An antibody Fv against a Bacteroidales DNA-binding protein

A single tryptophan stands among the leucines, phenylalanines and charged side chains of a largely helical site on our target, a Bacteroidales DNA-binding protein encoded in a cluster with a Type I restriction-modification system.

The target sequence is: MNGNVWMSDFEIAELFGVTFAAVSSNIKSIFKTGVLKECSVSRYIRLENGNRADVYNLEMITALAFRLNSLPASTFREWLIKRAATATPPIILQVGRDSFLC

The starting Fv is: VH: QVQLVQSGAEVKKPGASVKVSCKASGYTFDLPFMNWVRQATGQGLEWMGWMSPLSGKTGYAQKFQGRVTMTRNTSISTAYMELSSLRSEDTAVYYCARGSIESLASLFTAMGVWGQGTTVTVSS VL: QSVLTQPPSVSAAPGQKVTISCSGSSSNSDIFGVYWYQQLPGTAPKLLIYSNSNRPSGIPDRFSGSKSGTSATLGITGLQTGDEADYYCGTRLASGGYILVFGGGTKLTVL

The two are predicted to dock like this:
């Protein structure tokens, strides 16, 4: 899994096998809690047809995996946990000031 | 390179079981689902079910519920499909197919890598 | 039963353009992303188009896909005799868990 992933809400809905509305609702909920800052995990991109699309990074995608109730979401979570448990020494949570400075 | 290599052709009598193997190589046998798809001569593709190599969880098309079992052996990166109570209408080519990794979005829906197929003939 | 309807056959001359339709009968919640597969005679299927319109590496740009509502279209321009094959659309159904389905297939004849 590549760390420089950016996905639209449509792509996230496809990945997790849920409706666009479920993705949109959970993104709004995550931002409301303040756990993730919009400027840190999202950006606008300009499409060649002149339309804009919101895209979200792997941190938001991961957060959504833990909120969604679907088989793909649970498989993705399980895979992340397995990778974290086997590939890295004891996990040290880093709550950086970068989350607040954007 | 990513490859799926299936076991050889089988000839079975009605009422028997068949177990087809699918050995994966060239990638980590965990996150992408393994699907099984069959095709009778002159017919279309028929999705049978999926299996997660990571967890061993499965889901089967309703038509095959109760007759199909999909398993894996992670130590040798091999998926298996077993179909029981065979009938003549089960005569088909059976394919294993792995989820695509062309993009993260299609990981669980697209079948990007296919085995060569295993012909199973059921005759009296 | 299949919820995806394809014409049983289409034909066109070399160099021409052909389209193959794939129609769903259900709401958007029953179809997420349409995929297209090519099956050349005597071979395993090959992924041509994923997520409605994207081409895997190695698929020429004369193959294109689009989707509008519950209807999807595979387009092939500059037809070659080597394109003579069966073409299948596929998708995931939202209901009933993780269920994949194929259309009935379309035989393309290049005359």
């Amino acid at each position: 899994m590549n760390g420089n992933v950016w996905m639209s809400d449509f792509e996230i809905a496809e990945l997790f096998g849920v409706t666009f509305a479920a993705v949109s609702s959970n993104i709004k909920s995550i931002f409301k809690t303040g756990v993730l800052k919009e400027c840190s995990v999202s950006r606008y991109i300009r499409l060649e047809n002149g339309n804009r699309a919101d895209v979200y990074n792997l941190e938001m995608i991961t957060a959504l995996a833990f909120r969604l109730n679907s088989l793909p979401a649970s498989t993705f979570r399980e895979w992340l946990i397995k990778r974290a448990a086997t590939a890295t020494p004891p996990i040290i949570l880093q709550v950086g000031r970068d989350s607040f400075l954007c | 390179q990513v490859q799926l290599v299936q076991s050889g052709a089988e000839v079975k009598k009605p009422g028997a079981s068949v177990k087809v193997s699918c050995k994966a190589s060239g990638y980590t046998f965990d996150l992408p689902f393994m699907n099984w798809v069959r095709q009778a001569t002159g017919q279309g593709l028929e999705w049978m079910g999926w299996m997660s190599p990571l967890s061993g969880k499965t889901g089967y098309a309703q038509k095959f519920q109760g007759r199909v079992t999909m398993t894996r052996n992670t130590s040798i990166s091999t998926a298996y499909m077993e179909l029981s109570s065979l009938r003549s209408e089960d005569t088909a080519v059976y394919y294993c197919a792995r989820g695509s990794i062309e993009s993260l979005a299609s990981l669980f829906t697209a079948m990007g890598v296919w085995g060569q197929g295993t012909t199973v003939t059921v005759s009296s | 039963q299949s919820v995806l309807t394809q014409p049983p056959s289409v034909s066109a001359a070399p160099g021409q353009k052909v389209t193959i339709s794939c129609s769903g009968s259900s709401s958007n919640s029953d179809i997420f992303g349409v995929y297209w597969y090519q099956q050349l005679p005597g071979t395993a299927p090959k992924l041509l188009i994923y997520s409605n319109s994207n081409r895997p590496s190695g698929i020429p740009d004369r193959f294109s896909g689009s989707k509008s509502g519950t209807s999807a279209t595979l387009g092939i321009t500059g037809l070659q005799t080597g394109d003579e094959a069966d073409y299948y659309c596929g998708t995931r159904l939202a209901s009933g868990g993780y269920i994949l389905v194929f259309g009935g297939g379309t035989k393309l004849t290049v005359l």

All structures and binding effects here come from computation rather than experiment. Binder residues carry H: or L: for the heavy or light chain, target residues have no prefix, and numbering runs sequentially along each chain.

At the start, CDR-H3 lays H:Leu104, H:Leu107 and H:Phe108 around Leu15, while H:Ala105 hydrogen-bonds to it backbone to backbone. CDR-H1 and CDR-H2 cover Leu71, Thr75 and Trp79, and the light chain offers Glu14 two hydroxyls, from L:Tyr35 and L:Ser51. Each variant is compared with the baseline, the best design so far.

The first variant, L:G33S in CDR-L1, comes out ahead in the prediction. The glycine only grazes Glu14, whereas serine hydrogen-bonds to it. A carboxylate can accept several hydrogen bonds, so a third donor plausibly explains the gain. L:Ser33 joins the baseline.

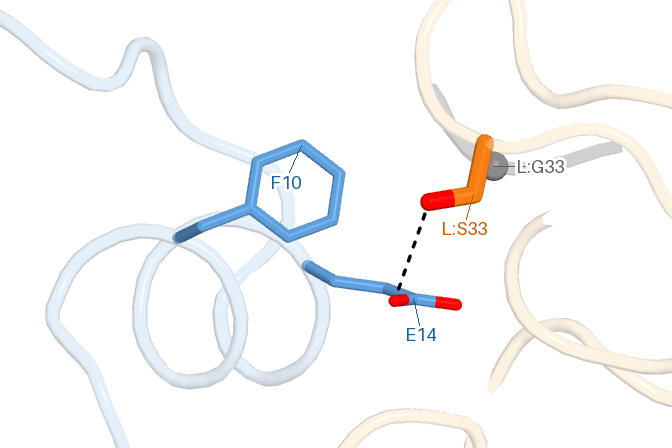
L:G33S near Phe10 and Glu14, with the old residue gray, the new side chain orange and target residues blue. Dashes in these pictures mark polar contacts in a single prediction; the discussion ignores those that don't recur across predictions.

H:L31F + H:F33T + H:A105D underperforms badly in silico. In the baseline, both CDR-H1 residues rest on Thr75, H:Leu31 also meets Trp79, and H:Ala105 lies against Glu11. The variant cannot be placed reliably, so its contacts are unknown. An aspartate beside Glu11 could be repelled, but no single mutation can be blamed.

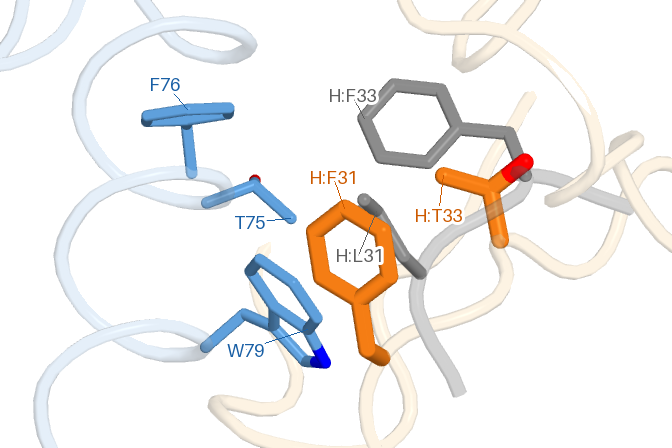
H:L31F + H:F33T with Thr75, Phe76 and Trp79.

With H:D30I in CDR-H1, the modelled interaction gets much weaker. Aspartate hydrogen-bonds to Trp79; isoleucine cannot, and merely brushes Lys82. The binder shifts, losing the H:Lys57 salt bridge to Glu78 and the contacts of H:Leu104 and H:Ala105 with Leu15. The aspartate may therefore help position the whole heavy chain.

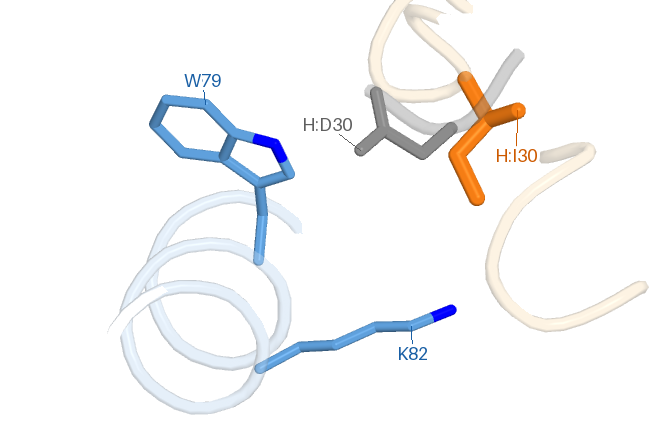
H:D30I beside Trp79 and Lys82.

H:F108Y in CDR-H3 leaves the prediction essentially level. Both rings lie against Leu15 and Pro72, but tyrosine gives up Thr75. Elsewhere, L:Ser33 settles against Glu14, and L:Arg92 loses a hydrogen bond to the Gly17 backbone. The added hydroxyl brings no evident benefit, and phenylalanine stays.

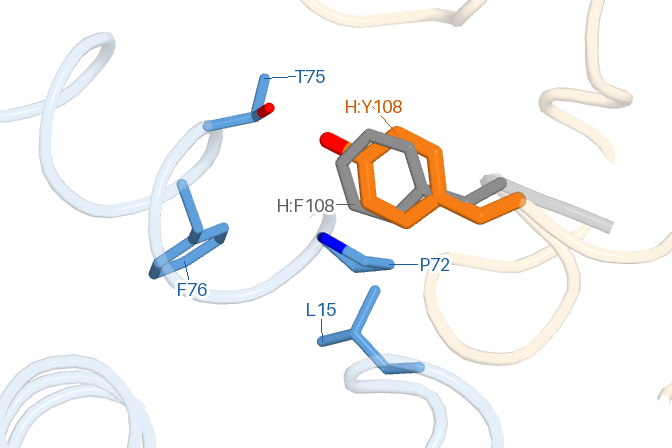
H:F108Y among Leu15, Pro72, Thr75 and Phe76.

L:F32A in CDR-L1 is predicted to bind about as well as the baseline. Neither side chain holds a consistent target contact, which probably explains why the ring is dispensable here. Again L:Ser33 gains packing on Glu14 while the L:Arg92 bond to Gly17 disappears. The mutation is not kept.

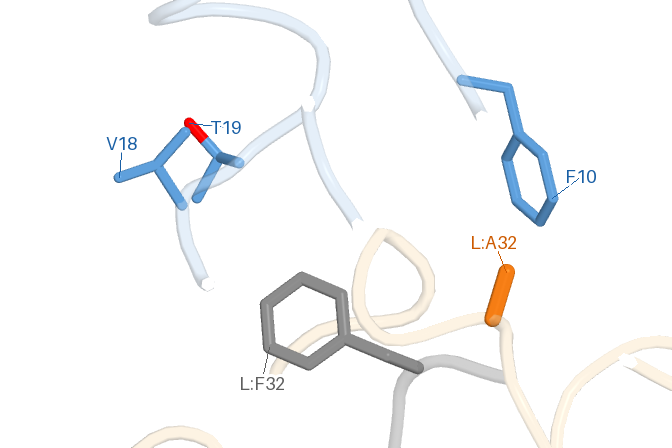
L:F32A with Phe10, Val18 and Thr19.

H:I101L + L:V34I + L:A94P outperforms the baseline in silico. These positions, in CDR-H3, CDR-L1 and CDR-L3 respectively, make no lasting contact with the target before or after. H:Asp30 trades its Trp79 hydrogen bond for a salt bridge to Lys82, and L:Arg92 loses its bond to Gly17. An effect on loop shape is conceivable, but the contacts neither explain the gain nor assign it to one mutation. All three are carried forward.

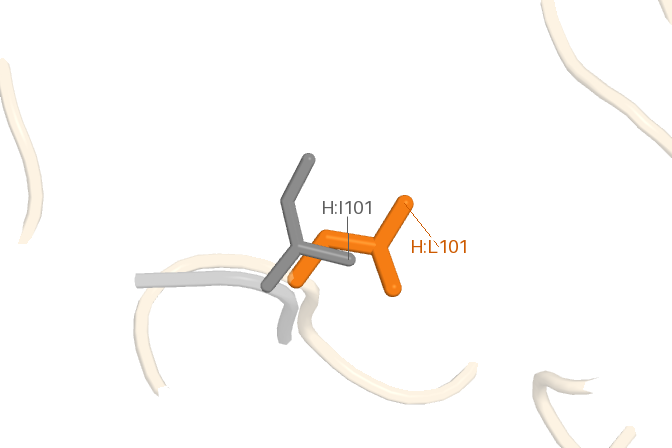
H:I101L, with no target residue near enough to draw.

L:S33E is predicted to bind more weakly. Serine sits against Glu14 and hydrogen-bonds to it, whereas glutamate ends up on Asn4, with the binder docked differently. Replacing a donor with a negative charge beside a carboxylate likely disfavors the original arrangement.

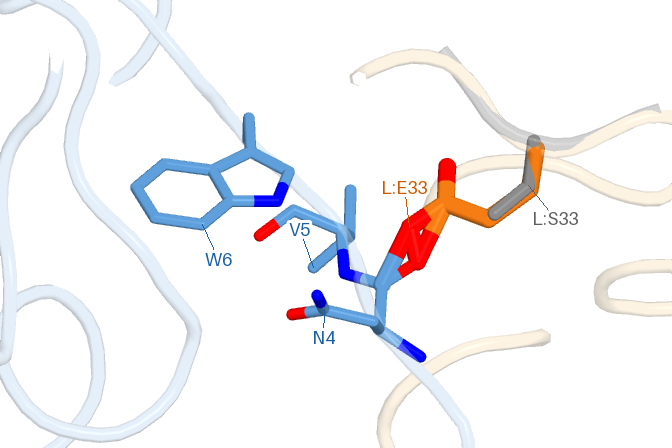
L:S33E near Asn4, Val5 and Trp6, with the old binder superposed on the new pose.

H:D30N comes out behind in the prediction. In this baseline the aspartate forms salt bridges with Lys82 and Arg83; asparagine makes neither and only skims Trp79. Since the two side chains are nearly the same size, charge seems to be what matters.

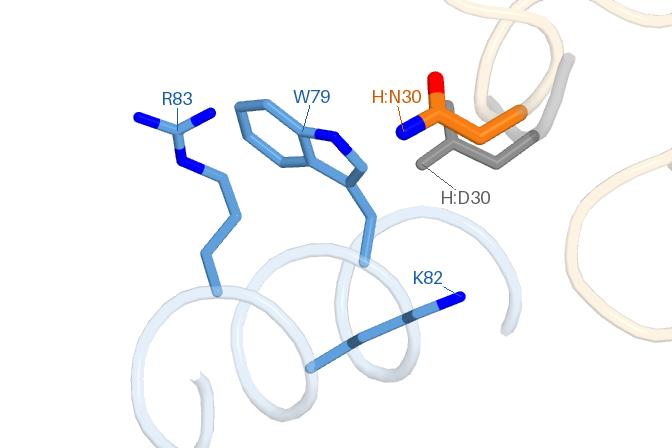
H:D30N with Trp79, Lys82 and Arg83.

In CDR-H2, H:W50L + H:L54H + H:K57W makes the modelled interaction far weaker. H:Leu50 hardly reaches Leu71, which the original tryptophan covers. H:His54 keeps the contacts with Glu78, Trp79 and Lys82, while H:Trp57 keeps Leu71 but forfeits the Glu78 salt bridge. H:Asp30 swaps Lys82 for Trp79, and L:Arg92 regains its Gly17 bond. Poorer cover of Leu71 may contribute, though the three effects cannot be separated.

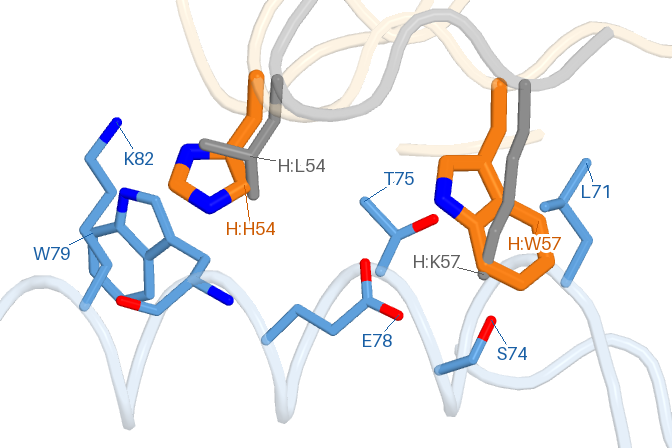
H:L54H + H:K57W facing Leu71, Glu78, Trp79 and Lys82.

H:L54F alone falls far behind in the prediction. Phenylalanine touches the same Glu78, Trp79 and Lys82 as leucine, but H:Asp30 again exchanges its Lys82 salt bridge for a Trp79 hydrogen bond. Perhaps the larger, flat ring fits poorly and disturbs the lysine, although the contacts scarcely account for so large a loss.

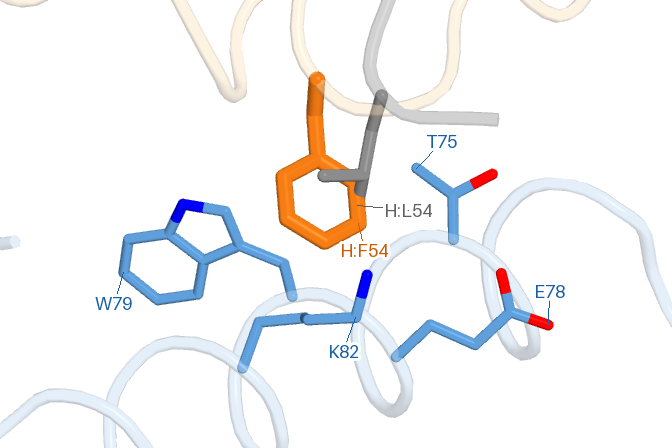
H:L54F against Thr75, Glu78, Trp79 and Lys82.

H:W50Y is predicted to bind more tightly. Tyrosine preserves the packing on Leu71, and L:Tyr98 now closes onto that leucine too, suggesting that the smaller ring leaves room for its neighbor. The H:Lys57 salt bridge to Glu78 is lost, so it appears dispensable. H:Tyr50 enters the baseline.

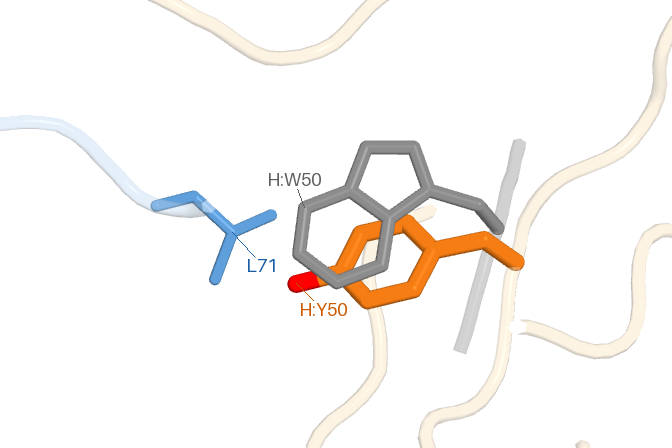
H:W50Y next to Leu71.

H:S106T in CDR-H3 underperforms in silico. Either residue makes only glancing contact with Glu14, and the variant even adds packing of H:Leu31 on Thr75 and H:Ala105 on Glu14. The contacts do not explain this loss.

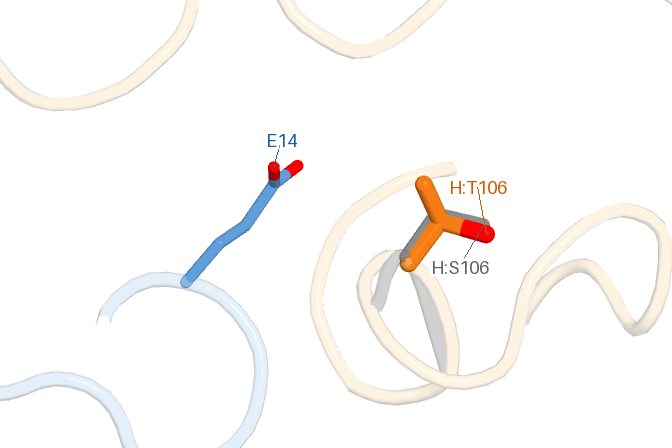
H:S106T beside Glu14.

H:L31D + H:L54Y + L:Y98F is predicted to bind much more weakly. H:Asp31 largely lets go of Trp79. H:Tyr54 retains leucine's three partners and adds a backbone hydrogen bond with Lys82. L:Phe98 moves from Leu71 to Pro72, and H:Phe33 and H:Lys57 also leave Leu71, although the Glu78 salt bridge returns. The new polar contacts apparently cannot repay the lost hydrophobic packing, but each mutation's share is unknown.

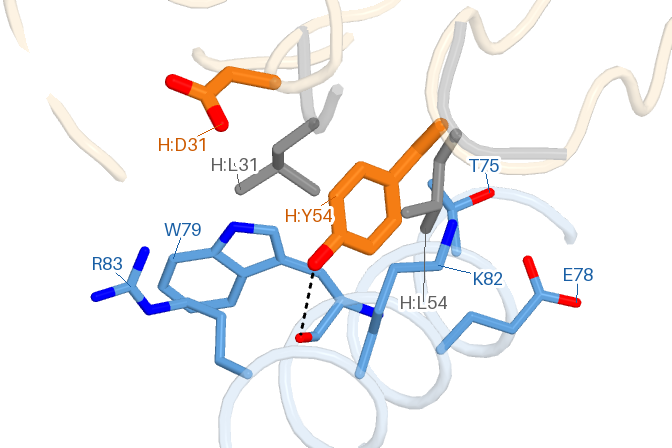
H:L31D + H:L54Y with Thr75, Glu78, Trp79, Lys82 and Arg83.

With L:R92I in CDR-L3, the modelled interaction gets much weaker. Arginine lightly touches Phe16, Gly17 and Pro72; isoleucine has no stable partner, and L:Phe32 loses the contact it now makes with Gly17. These are small changes for such a penalty, so the arginine may also support the surrounding loops.

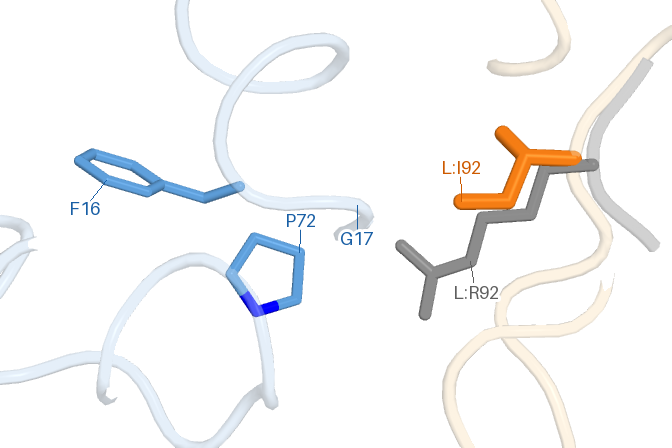
L:R92I near Phe16, Gly17 and Pro72.

H:K57L + H:S106I + L:Y35R comes out far behind in the prediction. H:Leu57 loses lysine's contact with Leu71, H:Ile106 remains marginal to Glu14, and L:Phe32 leaves Gly17. L:Arg35 replaces tyrosine's hydrogen bond to Glu14 with a salt bridge. That charge pair does not rescue the combination, though its own effect is not isolated.

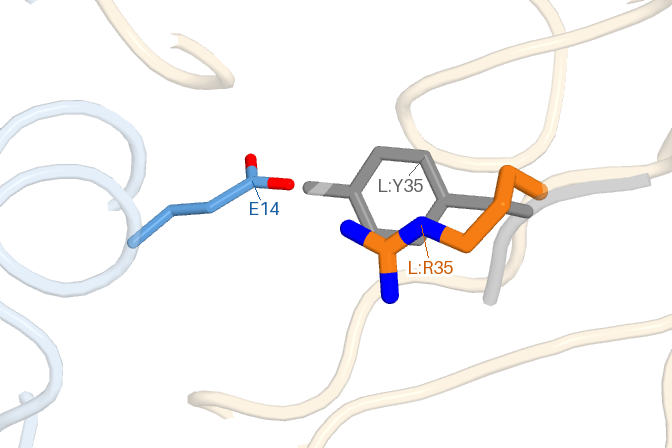
L:Y35R with Glu14.

The best design overall carries H:W50Y + H:I101L + L:G33S + L:V34I + L:A94P. It is predicted to bind far more tightly than the start, with moderate confidence in the modelled interface.

Its sequence is: VH: QVQLVQSGAEVKKPGASVKVSCKASGYTFDLPFMNWVRQATGQGLEWMGYMSPLSGKTGYAQKFQGRVTMTRNTSISTAYMELSSLRSEDTAVYYCARGSLESLASLFTAMGVWGQGTTVTVSS VL: QSVLTQPPSVSAAPGQKVTISCSGSSSNSDIFSIYWYQQLPGTAPKLLIYSNSNRPSGIPDRFSGSKSGTSATLGITGLQTGDEADYYCGTRLPSGGYILVFGGGTKLTVL

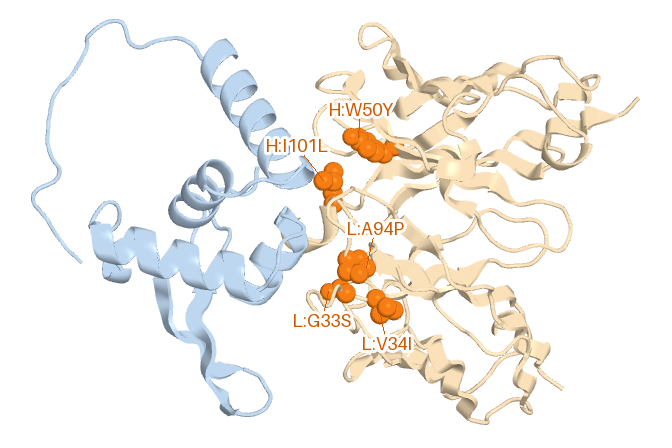
The final complex, with the target pale blue, the binder pale orange and side chains that differ from the start as orange spheres.

For this target, the predictions favor hydrophobic cover at three places. Leu15 takes H:Leu104, H:Leu107 and H:Phe108, plus the backbone bond from H:Ala105. Leu71 takes the rings of H:Phe33, H:Tyr50 and L:Tyr98 alongside H:Lys57, with tyrosine preferred to tryptophan at H:50. Trp79 takes the aliphatic H:Leu31 and H:Leu54. On the polar side, Glu14 suits hydroxyl donors at L:33, L:35 and L:51.

The predictions also favor keeping H:Asp30, H:Ser106 and L:Arg92, although none is a firm contact in the final model. They argue against an acid at L:33, a neutral residue at H:30, an aromatic ring at H:54, and combinations that uncover Leu71 or Trp79, even when these bring a new salt bridge.